Shaping a minibinder for 5-formyltetrahydrofolate cyclo-ligase

An arginine sits in a loop of 5-formyltetrahydrofolate cyclo-ligase from Alkalicoccobacillus, followed directly by a phenylalanine, a proline and a glutamate. Arginine can offer a partner a positive charge, hydrogen bond donors and a long side chain to lean on. This one belongs to the site addressed here by a 69-residue minibinder.

The target sequence: MKEAKRLIRANVLDKLINISKEEHHRLSMQIAAVLFEQPYWKDAQTIALTVSRFPEVDTTLLINKAWEEGKTVVLPRITKETRAMHFYEVHDSSQLEESVFSLMEPIPSTTIQRAAEEIHTMIVPGMAFTREGSRLGLGGGYYDRYLPHFSGETVALLFSCQLVAEIPMEDHDRAVDHIVSPGGIIR

The starting binder: MTQEEKRKLFRELLEEAFGPEDAAKFEIFKPNDNWDLDNAAYYLIGAMDLEDDEEAFEKVKEILKKVLQ

Every structure and binding outcome below is a computed prediction, with no measured affinity behind it. Each candidate makes one or more substitutions in the template, meaning the best design so far, and is compared with it.

The first candidate carries E51T, and computed binding goes down sharply. In the template, this loop glutamate rests against target G140, part of a run of glycines. With threonine, the binder cannot be placed reliably, so there are no new contacts to read. The shorter side chain may lack the necessary reach. E51 stays.

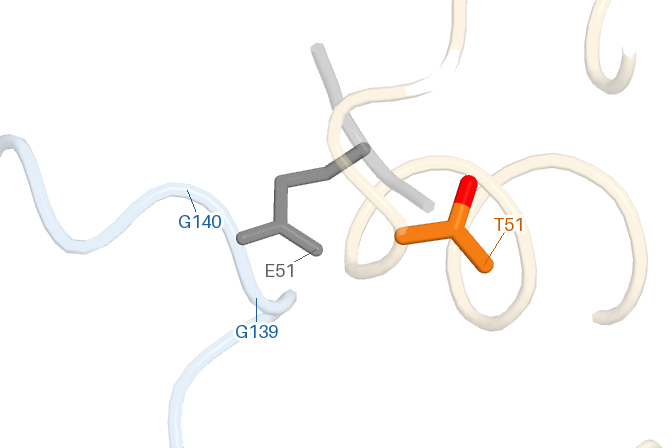
E51T laid onto the earlier design's pose, with the old side chain gray, the new one orange, and target G139 and G140 blue. Throughout, dashed lines are the polar contacts of just the one model drawn; a bond that most other predictions lack is treated as absent in the text.

G46Q, in the binder's third helix, is predicted to be harmless but brings no gain. The glycine only grazes target R9 and G139, and the much larger glutamine does no more than brush L138, G139 and G140. Other contacts are traded: binder Y43 reaches target R53, for example, while binder D52 loses its salt bridge to target R83. The template is unchanged.

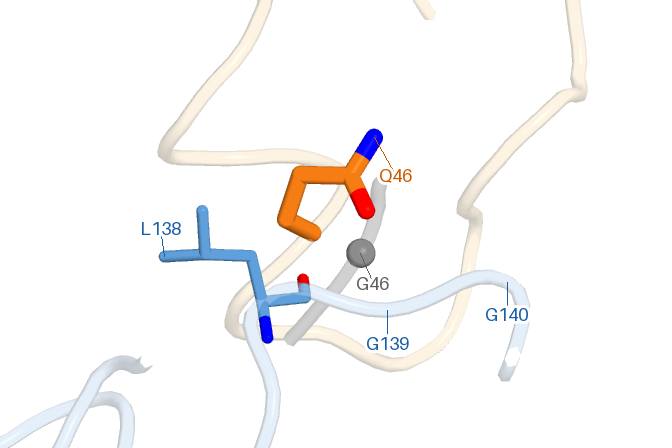
G46Q beside target L138, G139 and G140.

In the same helix, L44I is expected to enhance affinity. Neither leucine nor isoleucine makes lasting contact with the target, so direct contacts do not explain the result. The new shape may adjust the binder's own packing. Elsewhere, binder N34 and D36 now meet target K21 and R53 respectively, while binder I28 and F29 leave target A10. This candidate becomes the template.

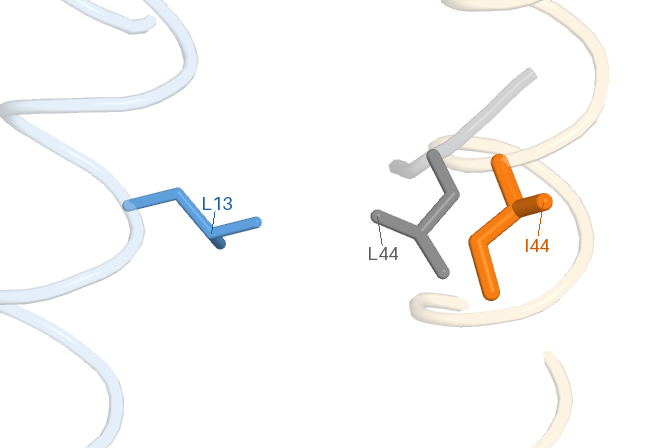
L44I with target L13.

Pairing N39D with E51V is predicted to be very damaging. N39, in the third helix, lies against target R53 and hydrogen bonds to its backbone and to target E56. Aspartate exchanges all this for a salt bridge with R53. Valine, meanwhile, only skims target F101, G139 and G140, where glutamate sat against G140, and the binder shifts position. Either substitution could be responsible, and neither is kept.

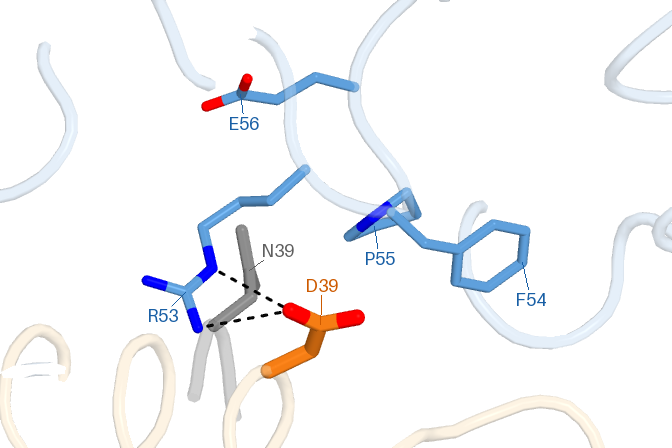
N39D with target R53, F54, P55 and E56.

With N34L, computed binding goes down steeply. This loop asparagine lies against target K21 and F54. Leucine might seem a natural neighbor for a phenylalanine, yet the candidate yields no trustworthy bound arrangement. Asparagine often supports turns that leucine fits less well, so the binder's loop may depend on it. The template keeps N34.

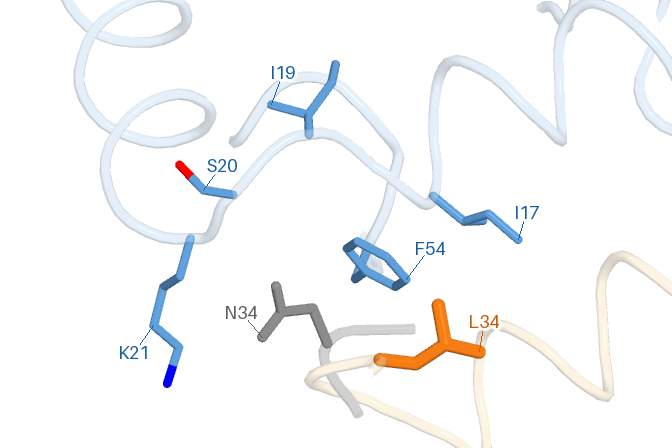
N34L with target I17, I19, S20, K21 and F54.

The combination of I28G and D38S is computed to be favorable. Loop position 28 has no persistent target contact before or after. At position 38, in the third helix, serine preserves the hydrogen bond to target S102 but gives up the aspartate's packing against R53 and S102. These contacts offer no clear reason for the gain, and the credit cannot be divided. Both substitutions join L44I in the template.

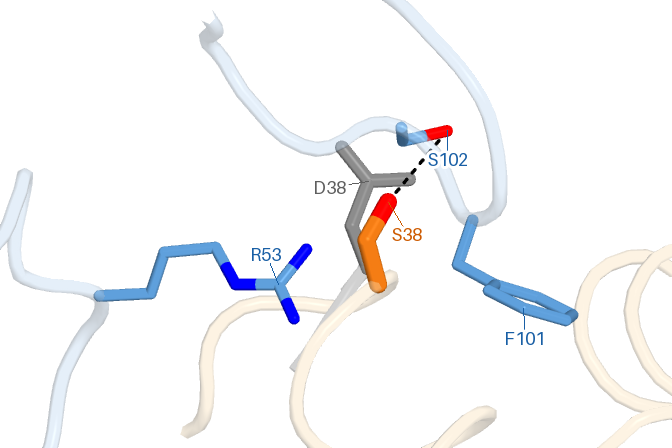
D38S with target R53, F101 and S102.

K25L, in the second helix, is predicted to be advantageous. The lysine's contact is a backbone hydrogen bond to target R6, whereas leucine nestles against both R6 and L7. A nonpolar side chain plausibly suits the patch formed by that leucine and the arginine's hydrocarbon stem. The binder also resettles: its D22 forms a salt bridge with target R6 and its F29 meets target A10 and L13, while its N34 leaves target K21 and F54. L25 is carried forward.

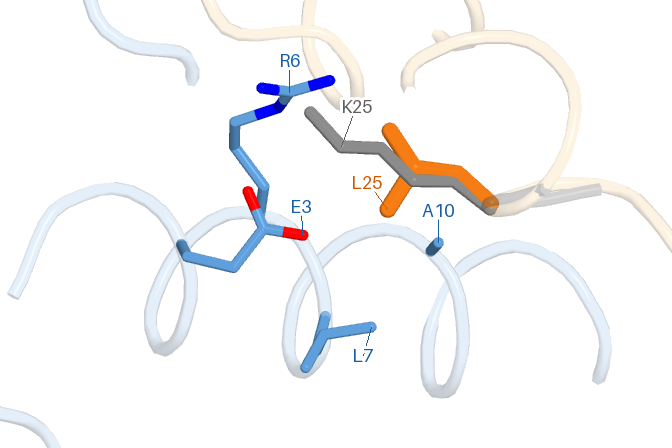
K25L with target E3, R6, L7 and A10, the old binder laid onto the new pose.

E51Q leaves computed binding about where it was. In the current template, glutamate lies against target L138 and G140 and hydrogen bonds to the G140 backbone. Glutamine lacks that bond here but stays on the same loop, against L138 and G139. The two are similar in length, which suggests that reach matters more than negative charge. The substitution is not adopted.

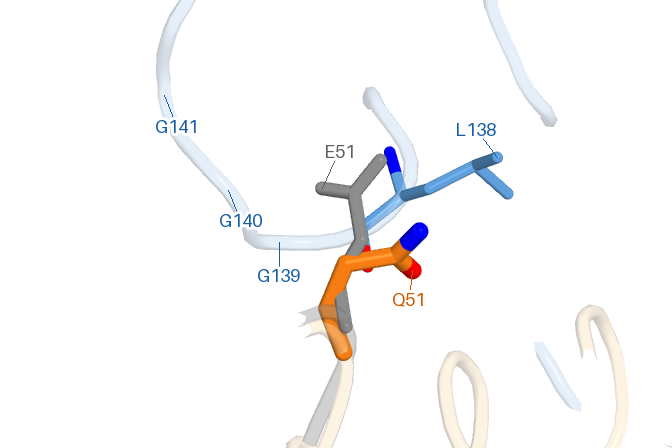
E51Q beside target L138, G139, G140 and G141.

Lengthening an amide with N39Q is expected to reduce affinity. The asparagine now rests on target R53 and hydrogen bonds both to it and to the backbone of F54. Glutamine merely leans on F54, with neither bond. Its extra methylene probably carries the amide past the spot where those partners line up, and N39 remains.

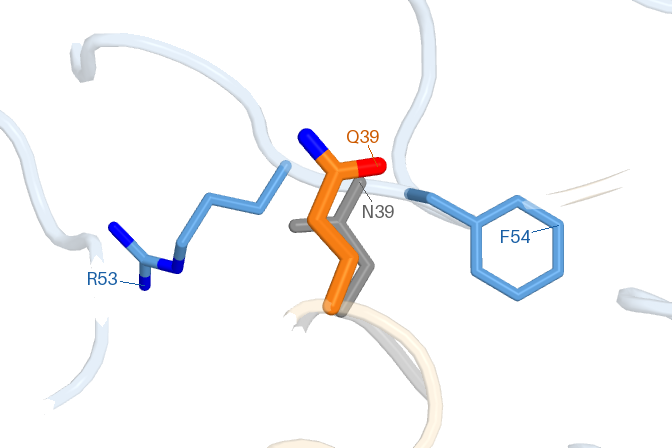
N39Q with target R53 and F54.

Y42D, one turn along the third helix, is computed to be strongly unfavorable. The tyrosine spreads across target R53, F101, L103 and L138, a largely hydrophobic surface. Aspartate makes only a salt bridge to R53, which apparently cannot replace the ring's coverage. The binder moves as well, losing the contacts of its D22, L25 and F29 with target R6, L7 and A10 respectively. Y42 is retained.

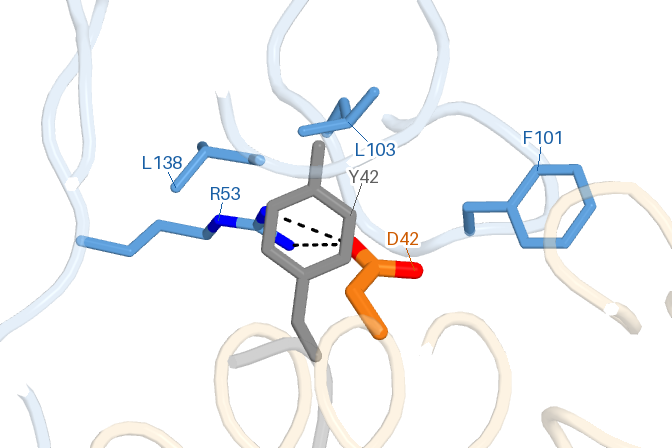
Y42D among target R53, F101, L103 and L138.

Together, E51I and D53F are predicted to be tolerated, with no real change. Isoleucine keeps contact with target L138 but loses the packing and hydrogen bond at G140. At loop position 53, aspartate and phenylalanine alike only brush target F101. Unless the two substitutions offset each other, the G140 bond seems dispensable in this template. Neither is taken up.

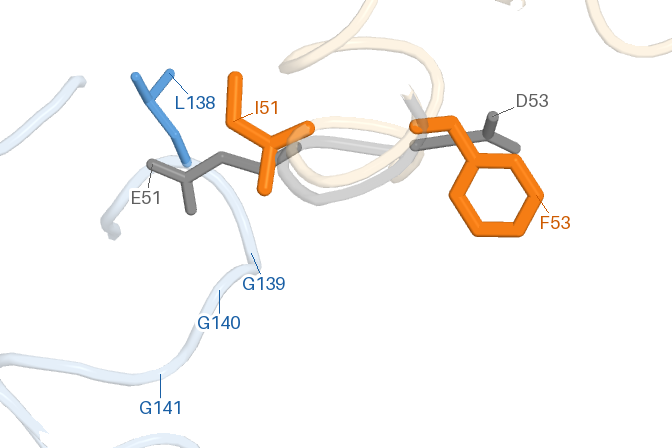
The E51I and D53F candidate near target L138, G139, G140 and G141.

Computed binding goes down with W35Y. The loop tryptophan sits against target I17 and hydrogen bonds to its backbone. Tyrosine still touches I17 and adds F54, but the bond disappears, and nearby binder F29 slips off target A10 and meets I17. Tryptophan may be better shaped to pack and hydrogen bond at once here, and it stays.

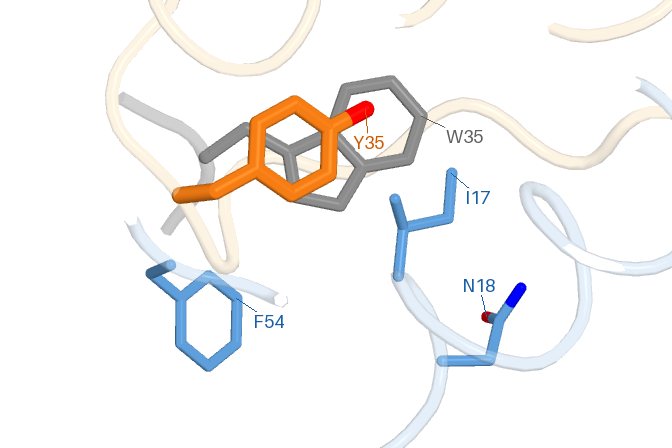
W35Y with target I17, N18 and F54.

N39E is predicted to be harmful. Glutamate lies against target R53 and F54, but it makes neither of the asparagine's hydrogen bonds and forms no salt bridge with the arginine. As with glutamine, the likely problem is geometry, which an opposite charge does not repair. The template keeps its asparagine.

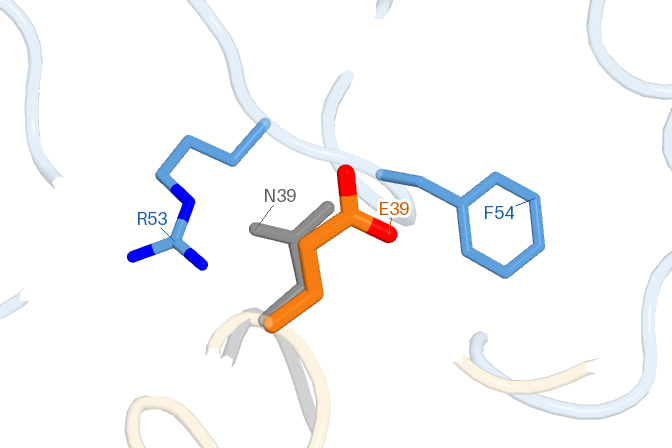
N39E beside target R53 and F54.

Combining S38D with E51Q is computed to be neutral. Aspartate keeps the hydrogen bond to target S102, adding packing there and a backbone hydrogen bond to R53. Glutamine lies along target L138, G139 and G140 and bonds to the backbone of both glycines, where glutamate bonded only to G140. Losses may balance these gains: binder W35 gives up its bond to target I17, and binder Y42 leaves target L138. The template stands.

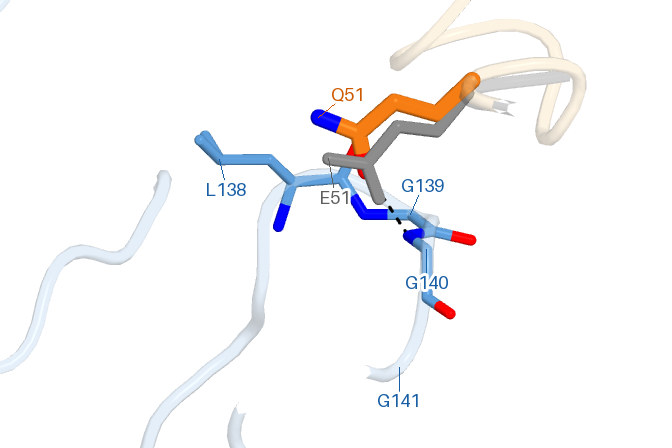
E51Q with target L138, G139, G140 and G141.

When F29M, S38D, E51Q and D52Y are made together, computed binding goes up. Methionine keeps the phenylalanine's contacts with target L13 and D14, while binder F26 takes over at target A10. D38 still hydrogen bonds to target S102, and Q51 to the backbone of target G140. At loop position 52, tyrosine gives up the aspartate's salt bridge to target R83 and hydrogen bond to Y142. It retains the packing on Y142 and the backbone bond to K80, and extends onto target I78, F101 and L103.

An aromatic ring covering that hydrophobic patch is an appealing explanation. S38D and E51Q were neutral as a pair, which points toward D52Y or F29M, but no candidate isolates either. All four substitutions are kept.

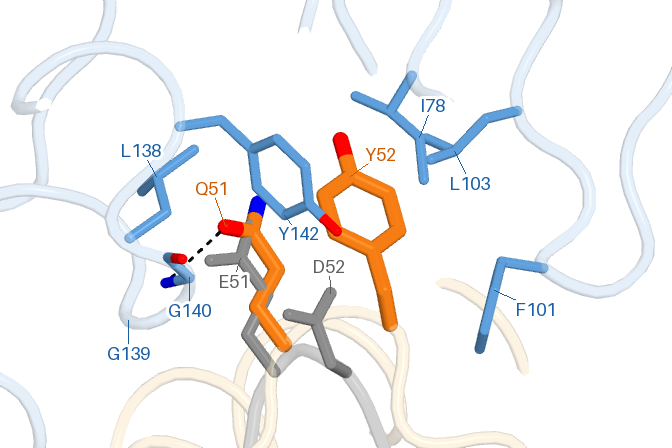
D52Y and E51Q with target I78, F101, L103, L138, G139, G140 and Y142.

This candidate is the best overall, with predicted binding far above that of the start. It carries K25L, I28G, F29M, L44I, E51Q and D52Y, and position 38 is back to its original aspartate.

The final binder: MTQEEKRKLFRELLEEAFGPEDAALFEGMKPNDNWDLDNAAYYIIGAMDLQYDEEAFEKVKEILKKVLQ

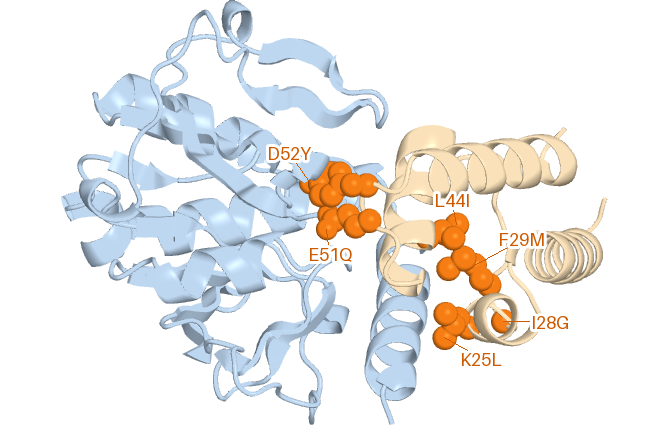
The whole final complex, with the target pale blue, the binder pale orange, and side chains that differ from the start as orange spheres.

The predictions favor a binder whose third helix fits closely around target R53. Binder position 39 prefers asparagine, which hydrogen bonds to that arginine and the neighboring backbone. Position 42 prefers a broad tyrosine ring to a small acid. Binder Y43, never varied, also reaches across this region and bonds to target E56, while either serine or aspartate at position 38 can bond to target S102.

Around that center, the predictions favor nonpolar coverage: leucine at binder position 25 against target R6 and L7, and tryptophan at 35 against target I17. Methionine at 29, on target L13, and tyrosine at 52, among target I78, F101, L103 and Y142, are supported only as part of a combination. So is glycine at 28, whereas isoleucine at 44 helps on its own, apparently indirectly. Position 51 accepts glutamate or glutamine along the target's glycine loop, and isoleucine in the one pairing tried.

The changes to avoid, by these predictions, are threonine at binder position 51, leucine at 34, tyrosine at 35, glutamine or glutamate at 39, and aspartate at 42. Charge pairing with target R53 is a poor guide by itself: every candidate that puts an acid at 39 or 42 is computed to bind less well, even when the salt bridge forms.